# Designing a nanobody against a sensory transduction regulator

The target is a sensory transduction regulator from Mycolicibacterium neoaurum.

Target sequence: MNLQERLAAVVEALLPATREEDGALTVHHDGTFASLRVVSVGEGLDMVSLNQILVWDQPLDDALRGIVAGHTRNTLLGTVSLIEKDESADVLLRYNFPASGLTDEALSTLIMMVLATGADVRRTLVA

Starting nanobody, numbered sequentially along the chain: QVQLQESGGGLVQAGGSLRLSCAASGRTSGIYSMGWFRQAPGKEREFVATISWSGGSTYYTDSVKGRFTISRDNAKNTVYLQMNSLKPDDTAVYYCAASELDPTFMKRFEGRNYWGQGTQVTVSS

In silico complex, binder last:
């Protein structure tokens, strides 16, 4: 089973997921939304690209900048980023990882850990 | 901020072709996806096509598949929509959009897109 099929099976066993026409999977988890894609970077090296929006259209202020800056430095599983747009902001978590050699159990565990990390970050932003 | 400038709209006969362009300027380094939406009079704005900034993924709404092609020129920070076999139902204001989100989220999070001012496309029968 190729990584795309394995990813779909693993994610659908964890959460309700939408299969997009281009093969991406989208999930909703604890107020966040994530998109998961397979990206092939060479023979035998397939990556999973996970993009999670944690909050969006939030008022932009220095408190938000400070909280996000801390998460950018301290989050192990993914890069947390602040996107400033006029007087508002979005916060994203992105995590890309090589997955060709992962067992289905390891893939499942890692995906849930990353989604949970994003949800935890979101909770600090909405508290 | 990101500014988007559309061009290439106009009047064309059914069966004809038209190419729309959208040039992005400003703080474009964070843009992950770009796309086109359209709004006909009295209708809601609808998704037409998106492309990832890397150029690896394109998506189209069903009514334009096989007729429209989205492409980009990263050197010019420009995205194009080649519209072939145009039908009167394609008449609309076409809006360029850009996002720092994955292309699949451009439709779901329309309010977080950067938007152009729109260009009119009119297809006569």
């Amino acid at each position: 089973m190729n990584l795309q099929e394995r990813l779909a099976a693993v994610v659908e066993a964890l959460l309700p997921a939408t299969r997009e026409e281009d093969g991406a999977l989208t999930v909703h988890h604890d107020g966040t939304f994530a998109s998961l894609r397979v990206v092939s970077v060479g023979e035998g090296l397939d990556m999973v690209s996970l993009n999670q929006i944690l909050v969006w259209d939030q008022p932009l202020d220095d408190a938000l900048r400070g909280i996000v800056a801390g998460h950018t430095r301290n989050t192990l599983l993914g890069t947390v980023s602040l996107i400033e747009k006029d007087e508002s902001a979005d916060v994203l978590l992105r995590y890309n990882f090589p997955a060709s050699g992962l067992t289905d159990e390891a893939l499942s565990t890692l995906i849930m850990m990353v989604l949970a990390t994003g949800a935890d970050v979101r909770r600090t932003l909405v508290a | 901020q990101v500014q988007l400038q559309e061009s290439g709209g106009g009047l064309v006969q059914a069966g004809g072709s038209l190419r729309l362009s959208c040039a992005a300027s400003g703080r474009t380094s964070g843009i992950y996806s770009m796309g086109w939406f359209r709004q006909a009079p009295g209708k809601e704005r609808e998704f037409v096509a998106t492309i990832s900034w890397s150029g690896g993924s394109t998506y189209y709404t069903d009514s334009v598949k096989g007729r429209f092609t989205i492409s980009r020129d990263n050197a010019k920070n420009t995205v194009y929509l080649q519209m072939n076999s145009l039908k009167p139902d394609d008449t609309a204001v076409y809006y360029c959009a850009a996002s720092e989100l994955d292309p699949t989220f451009m439709k779901r999070f329309e309010g977080r897109n950067y938007w152009g001012q729109g260009t009119q496309v009119t297809v006569s029968s």

All structures and binding outcomes here are computed predictions, not laboratory measurements.

## The middle of CDR3 and its flanks

Q: What does F105A, in the binder's CDR3 loop, do to the starting design?

A: The variant is predicted to bind far worse. F105 rests against the target's F33, A34 and S35, a stretch of strand, and with alanine the model cannot place the binder confidently. A methyl group probably covers too little of this surface. The starting sequence remains the working design.

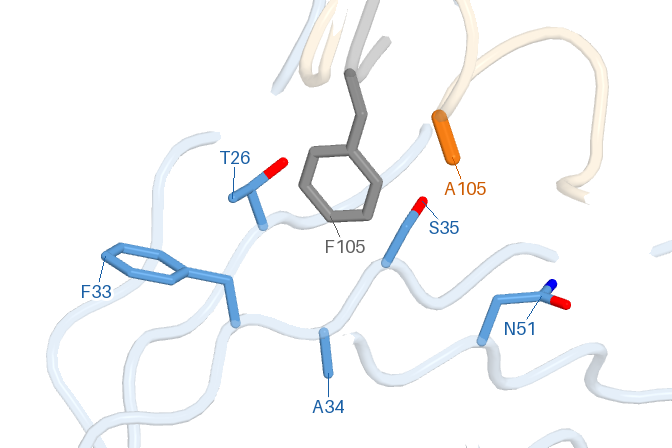
F105A, with the old side chain in gray, the new one in orange, and target residues including F33, A34 and S35 in blue. The close-ups each come from a single predicted structure, whose polar contacts are dashed; the discussion ignores those that don't recur across predictions.

Q: How does D102M fare, earlier in the same loop?

A: Predicted affinity is much lower. D102 forms a salt bridge with the target's R37, hydrogen-bonds to S35, and lies against S35 and N51. Methionine is longer and uncharged, which may explain why no reliable pose emerges.

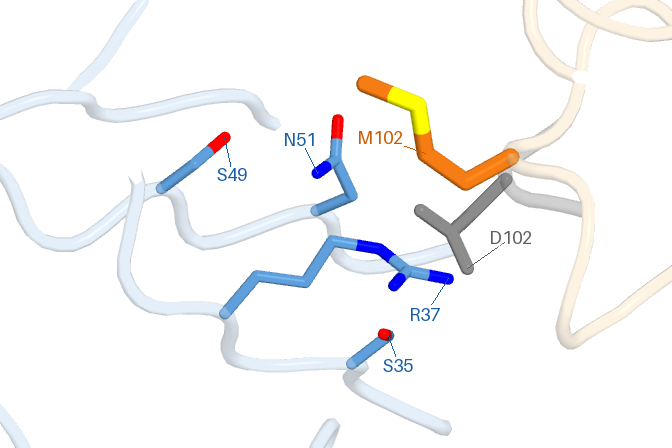
D102M overlaid on the working design's pose, near target residues S35, R37 and N51.

Q: What happens near the end of CDR3 with R112L?

A: This variant is expected to be a far weaker binder. R112 makes salt bridges with the target's D57 and D90 and a hydrogen bond to S88, although it also sits near the positive K85. Leucine removes that possible repulsion along with the attractions, and the predicted complex becomes uncertain. The attractions seem to matter more.

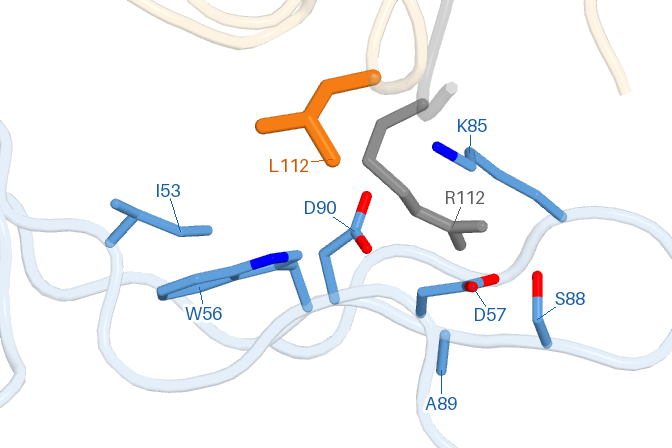
R112L among target residues D57, K85, S88 and D90.

Q: How does a polar replacement at position 102, D102Q, compare with the working design?

A: It is much less likely to bind, by the model. Glutamine can form hydrogen bonds, but it reaches farther than aspartate and has no charge to pair with the target's R37. No dependable pose results, suggesting that polarity alone is insufficient.

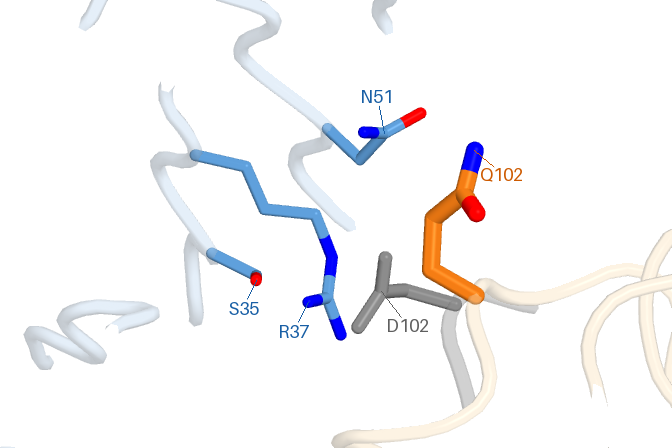
D102Q superimposed on the working design's pose, beside target residues S35, R37 and N51.

Q: What if position 105 takes a charge, through F105E?

A: The design is predicted to bind much worse, and its placement is unresolved. Glutamate would put a carboxylate where the ring meets the target's F33 and A34. Stripping water from a charge is costly, and this largely nonpolar patch probably offers little in return.

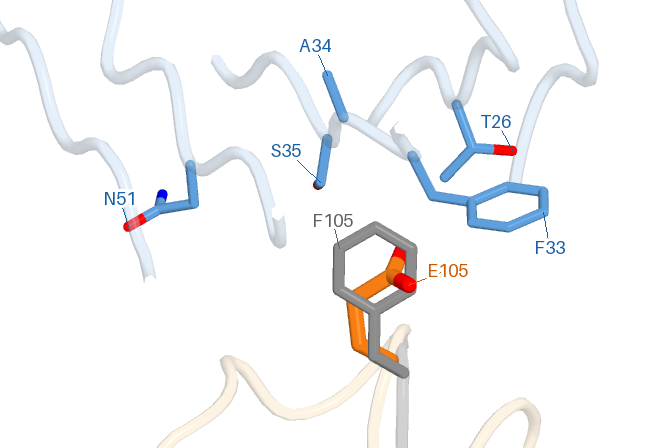
F105E laid over the working design's pose, with target residues F33, A34 and S35.

Q: What comes of shortening a CDR3 acid with E100D?

A: Predicted affinity is far lower. E100 leans on the target's I83 and has a backbone hydrogen bond with R94. Aspartate keeps the charge, yet the model finds no convincing arrangement. The missing methylene may be needed for packing or loop shape, so even a conservative replacement can carry a large cost.

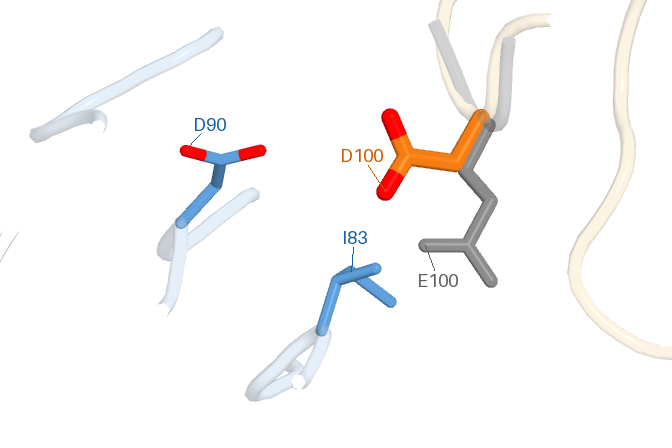
E100D beside target residues I83 and D90.

## The far end of CDR3

Q: How does the design respond to N113D?

A: By the model, it is far less likely to bind. N113 meets the target through a backbone hydrogen bond with K85. Aspartate has nearly the same shape and might seem suited to a nearby lysine, but it yields no trustworthy pose. The contacts do not explain this result.

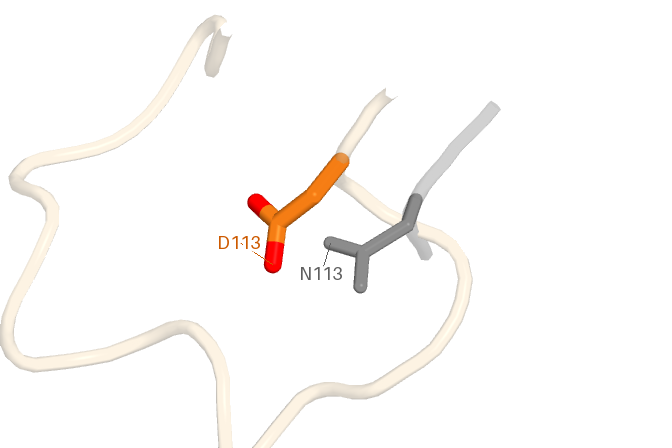
N113D, with no target residue near enough to be drawn.

Q: And a nonpolar residue at that position, N113L?

A: The variant is expected to be a much weaker binder. Its pose is too uncertain to show whether the backbone bond with the target's K85 survives. Since both an acid and a hydrocarbon fare badly, asparagine may help hold the loop in shape.

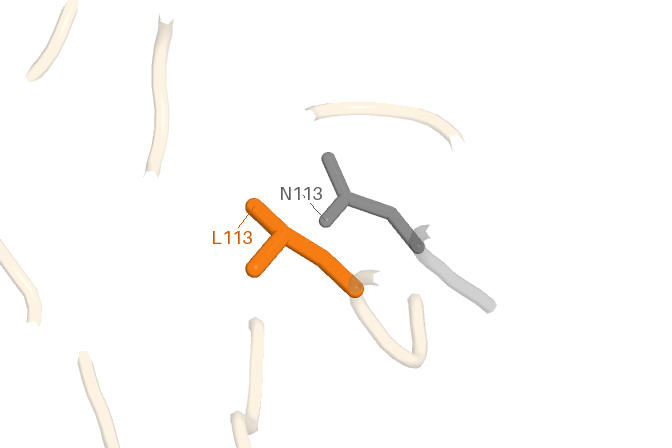
N113L, shown without target residues because none lies close enough.

Q: What does an aromatic replacement next door, R112Y, bring?

A: It brings far lower predicted affinity and no settled pose. Tyrosine offers bulk and a hydroxyl, but cannot form arginine's salt bridges with the target's D57 and D90. Together with the leucine trial, this suggests a need for positive charge.

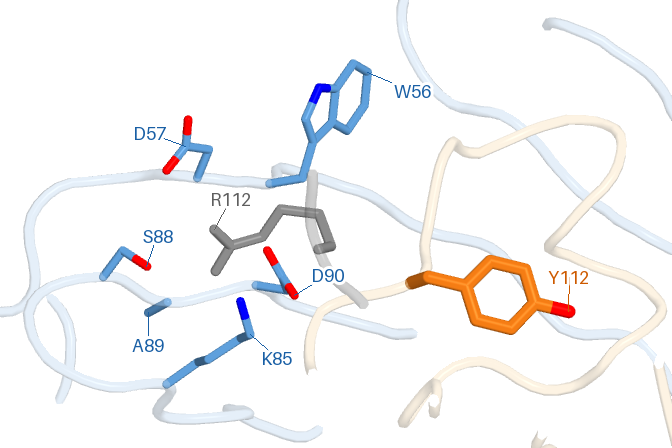
R112Y overlaid on the working design's pose, near target residues W56, D57 and D90.

## CDR3 around the target's S35

Q: What follows from reversing a charge with D102R?

A: The variant is predicted to bind far worse and cannot be positioned reliably. The target's R37 loses its acidic partner and is offered a long, positive side chain instead. Repulsion and crowding are both plausible causes.

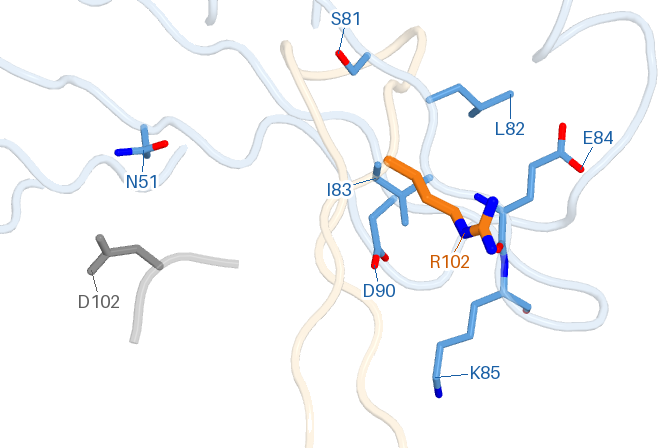
D102R superimposed on the working design's pose, with target residues including N51, I83, K85 and D90.

Q: What about exchanging the same acid for its amide, D102N?

A: Binding is much less likely, by the model, which gives no credible pose. Asparagine matches aspartate's size and could in principle hydrogen-bond to the target's S35, but cannot form a salt bridge with R37. This close comparison suggests that the charge itself matters.

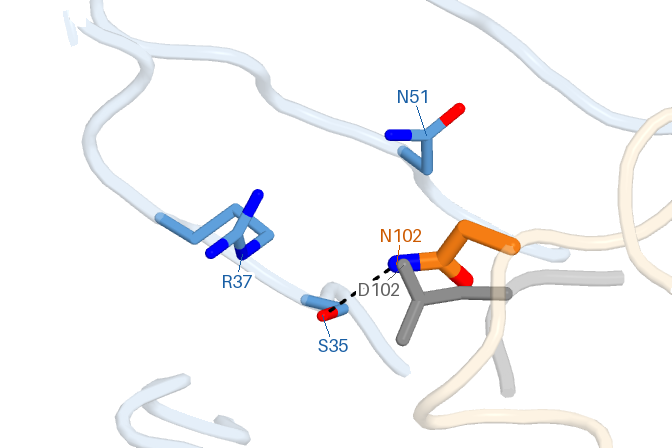
D102N next to target residues S35, R37 and N51.

Q: Where does D102L leave the design?

A: It is expected to be a far weaker binder, with no clear placement. Leucine branches as aspartate does, but its side chain can bond with neither S35 nor R37 on the target. A hydrocarbon probably leaves these polar groups unsatisfied.

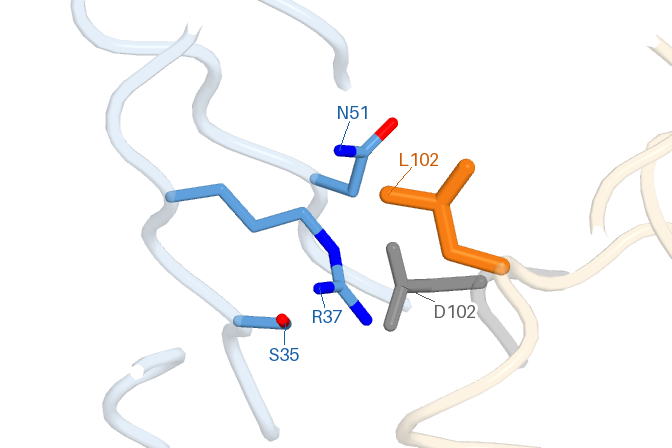
D102L laid over the working design's pose, among target residues S35, R37 and N51.

Q: What does leucine do a few residues along, in F105L?

A: The variant is predicted to bind better. L105 still lies against the target's F33 and S35, though the contact with A34 is gone. Set beside the alanine and glutamate trials, this suggests that the site wants nonpolar bulk but does not need a ring. F105L is carried forward into the working design.

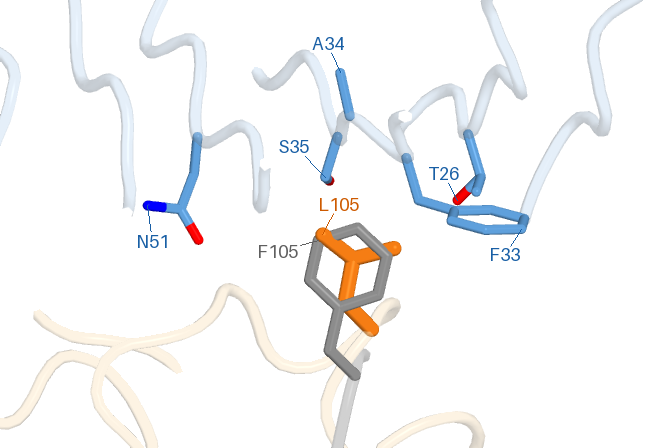
F105L with target residues F33, A34, S35 and N51.

Q: With L105 in place, what is the effect of D102G?

A: Predicted affinity is lower than the working design's, so D102 stays. Glycine has a backbone hydrogen bond with the target's S35 but gives up the R37 salt bridge and the packing against N51.

The pose also shifts. The binder's Y32 gains a hydrogen bond to the target's D22 and settles against A24 and S35. Meanwhile, binder Y59 parts from target D22 and R37, and binder E100 from target I83. Glycine may leave room for a rearrangement that the larger replacements do not allow, but the new contacts apparently fail to repay the losses.

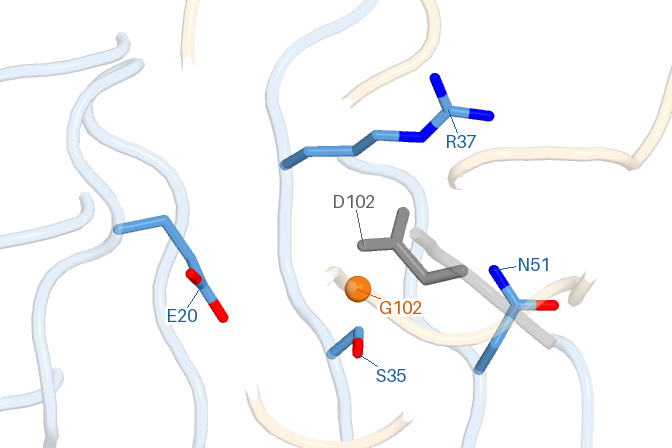
D102G near target residues E20, S35, R37 and N51.

## CDR1

Q: What happens when the binder's CDR1 takes the replacement Y32E?

A: The result is expected to be a stronger binder, and Y32E joins the working design. Before the change, Y32 hydrogen-bonds to the target's S49, whereas E32 only grazes the target's R94. An acid near arginine could add some electrostatic attraction, but so faint a contact does not establish the reason for the gain.

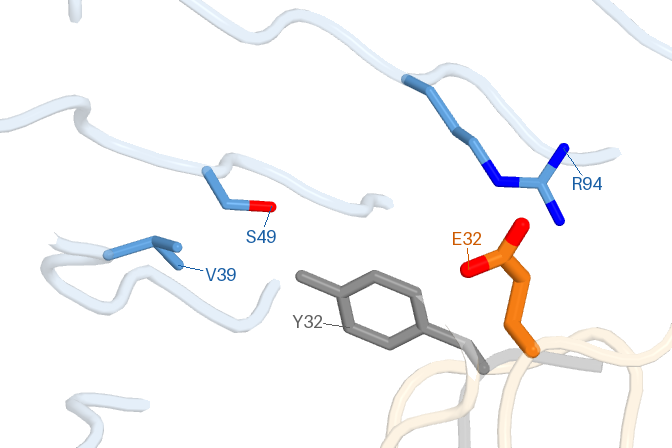
Y32E with target residues V39, S49 and R94.

## The whole interface

The best design overall carries Y32E/F105L and is predicted to bind far better than the start, with a confidently modelled interface.

Final sequence: QVQLQESGGGLVQAGGSLRLSCAASGRTSGIESMGWFRQAPGKEREFVATISWSGGSTYYTDSVKGRFTISRDNAKNTVYLQMNSLKPDDTAVYYCAASELDPTLMKRFEGRNYWGQGTQVTVSS

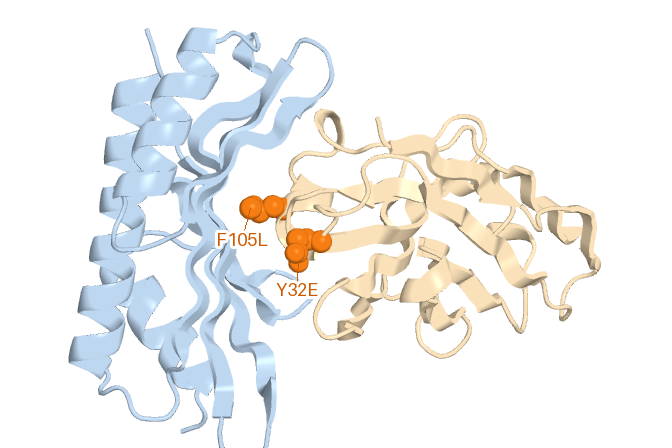
The final complex, with the target in pale blue, the binder in pale orange, and the Y32E/F105L side chains as orange spheres.

The predictions favor a binder whose CDR3 lies across the target's strands, combining charge pairs with nonpolar packing. Position 102 wants aspartate, facing the target's R37 and S35. Position 112 wants arginine, facing the target's D57 and D90. At 105, leucine is the best residue tried, and in the final model it rests against the target's S35 and N51. Binder E100, which there also forms a salt bridge with target K85, is best retained, as is N113. Glutamate is favored over tyrosine at 32, for reasons that remain unclear.

Other modelled contacts are untested by replacement. Binder L101 sits against target I53 and L92, and binder F109 against target F33, I53 and W56, so both positions probably need nonpolar side chains. The binder's K107 and R108 pair with the target's D22 and E20, respectively.

The predictions argue against removing or reversing the charge at 102, making 112 neutral, or putting a tiny or acidic residue at 105. They also call for care with replacements that look mild, since E100D, D102N and N113D each sharply lower predicted affinity.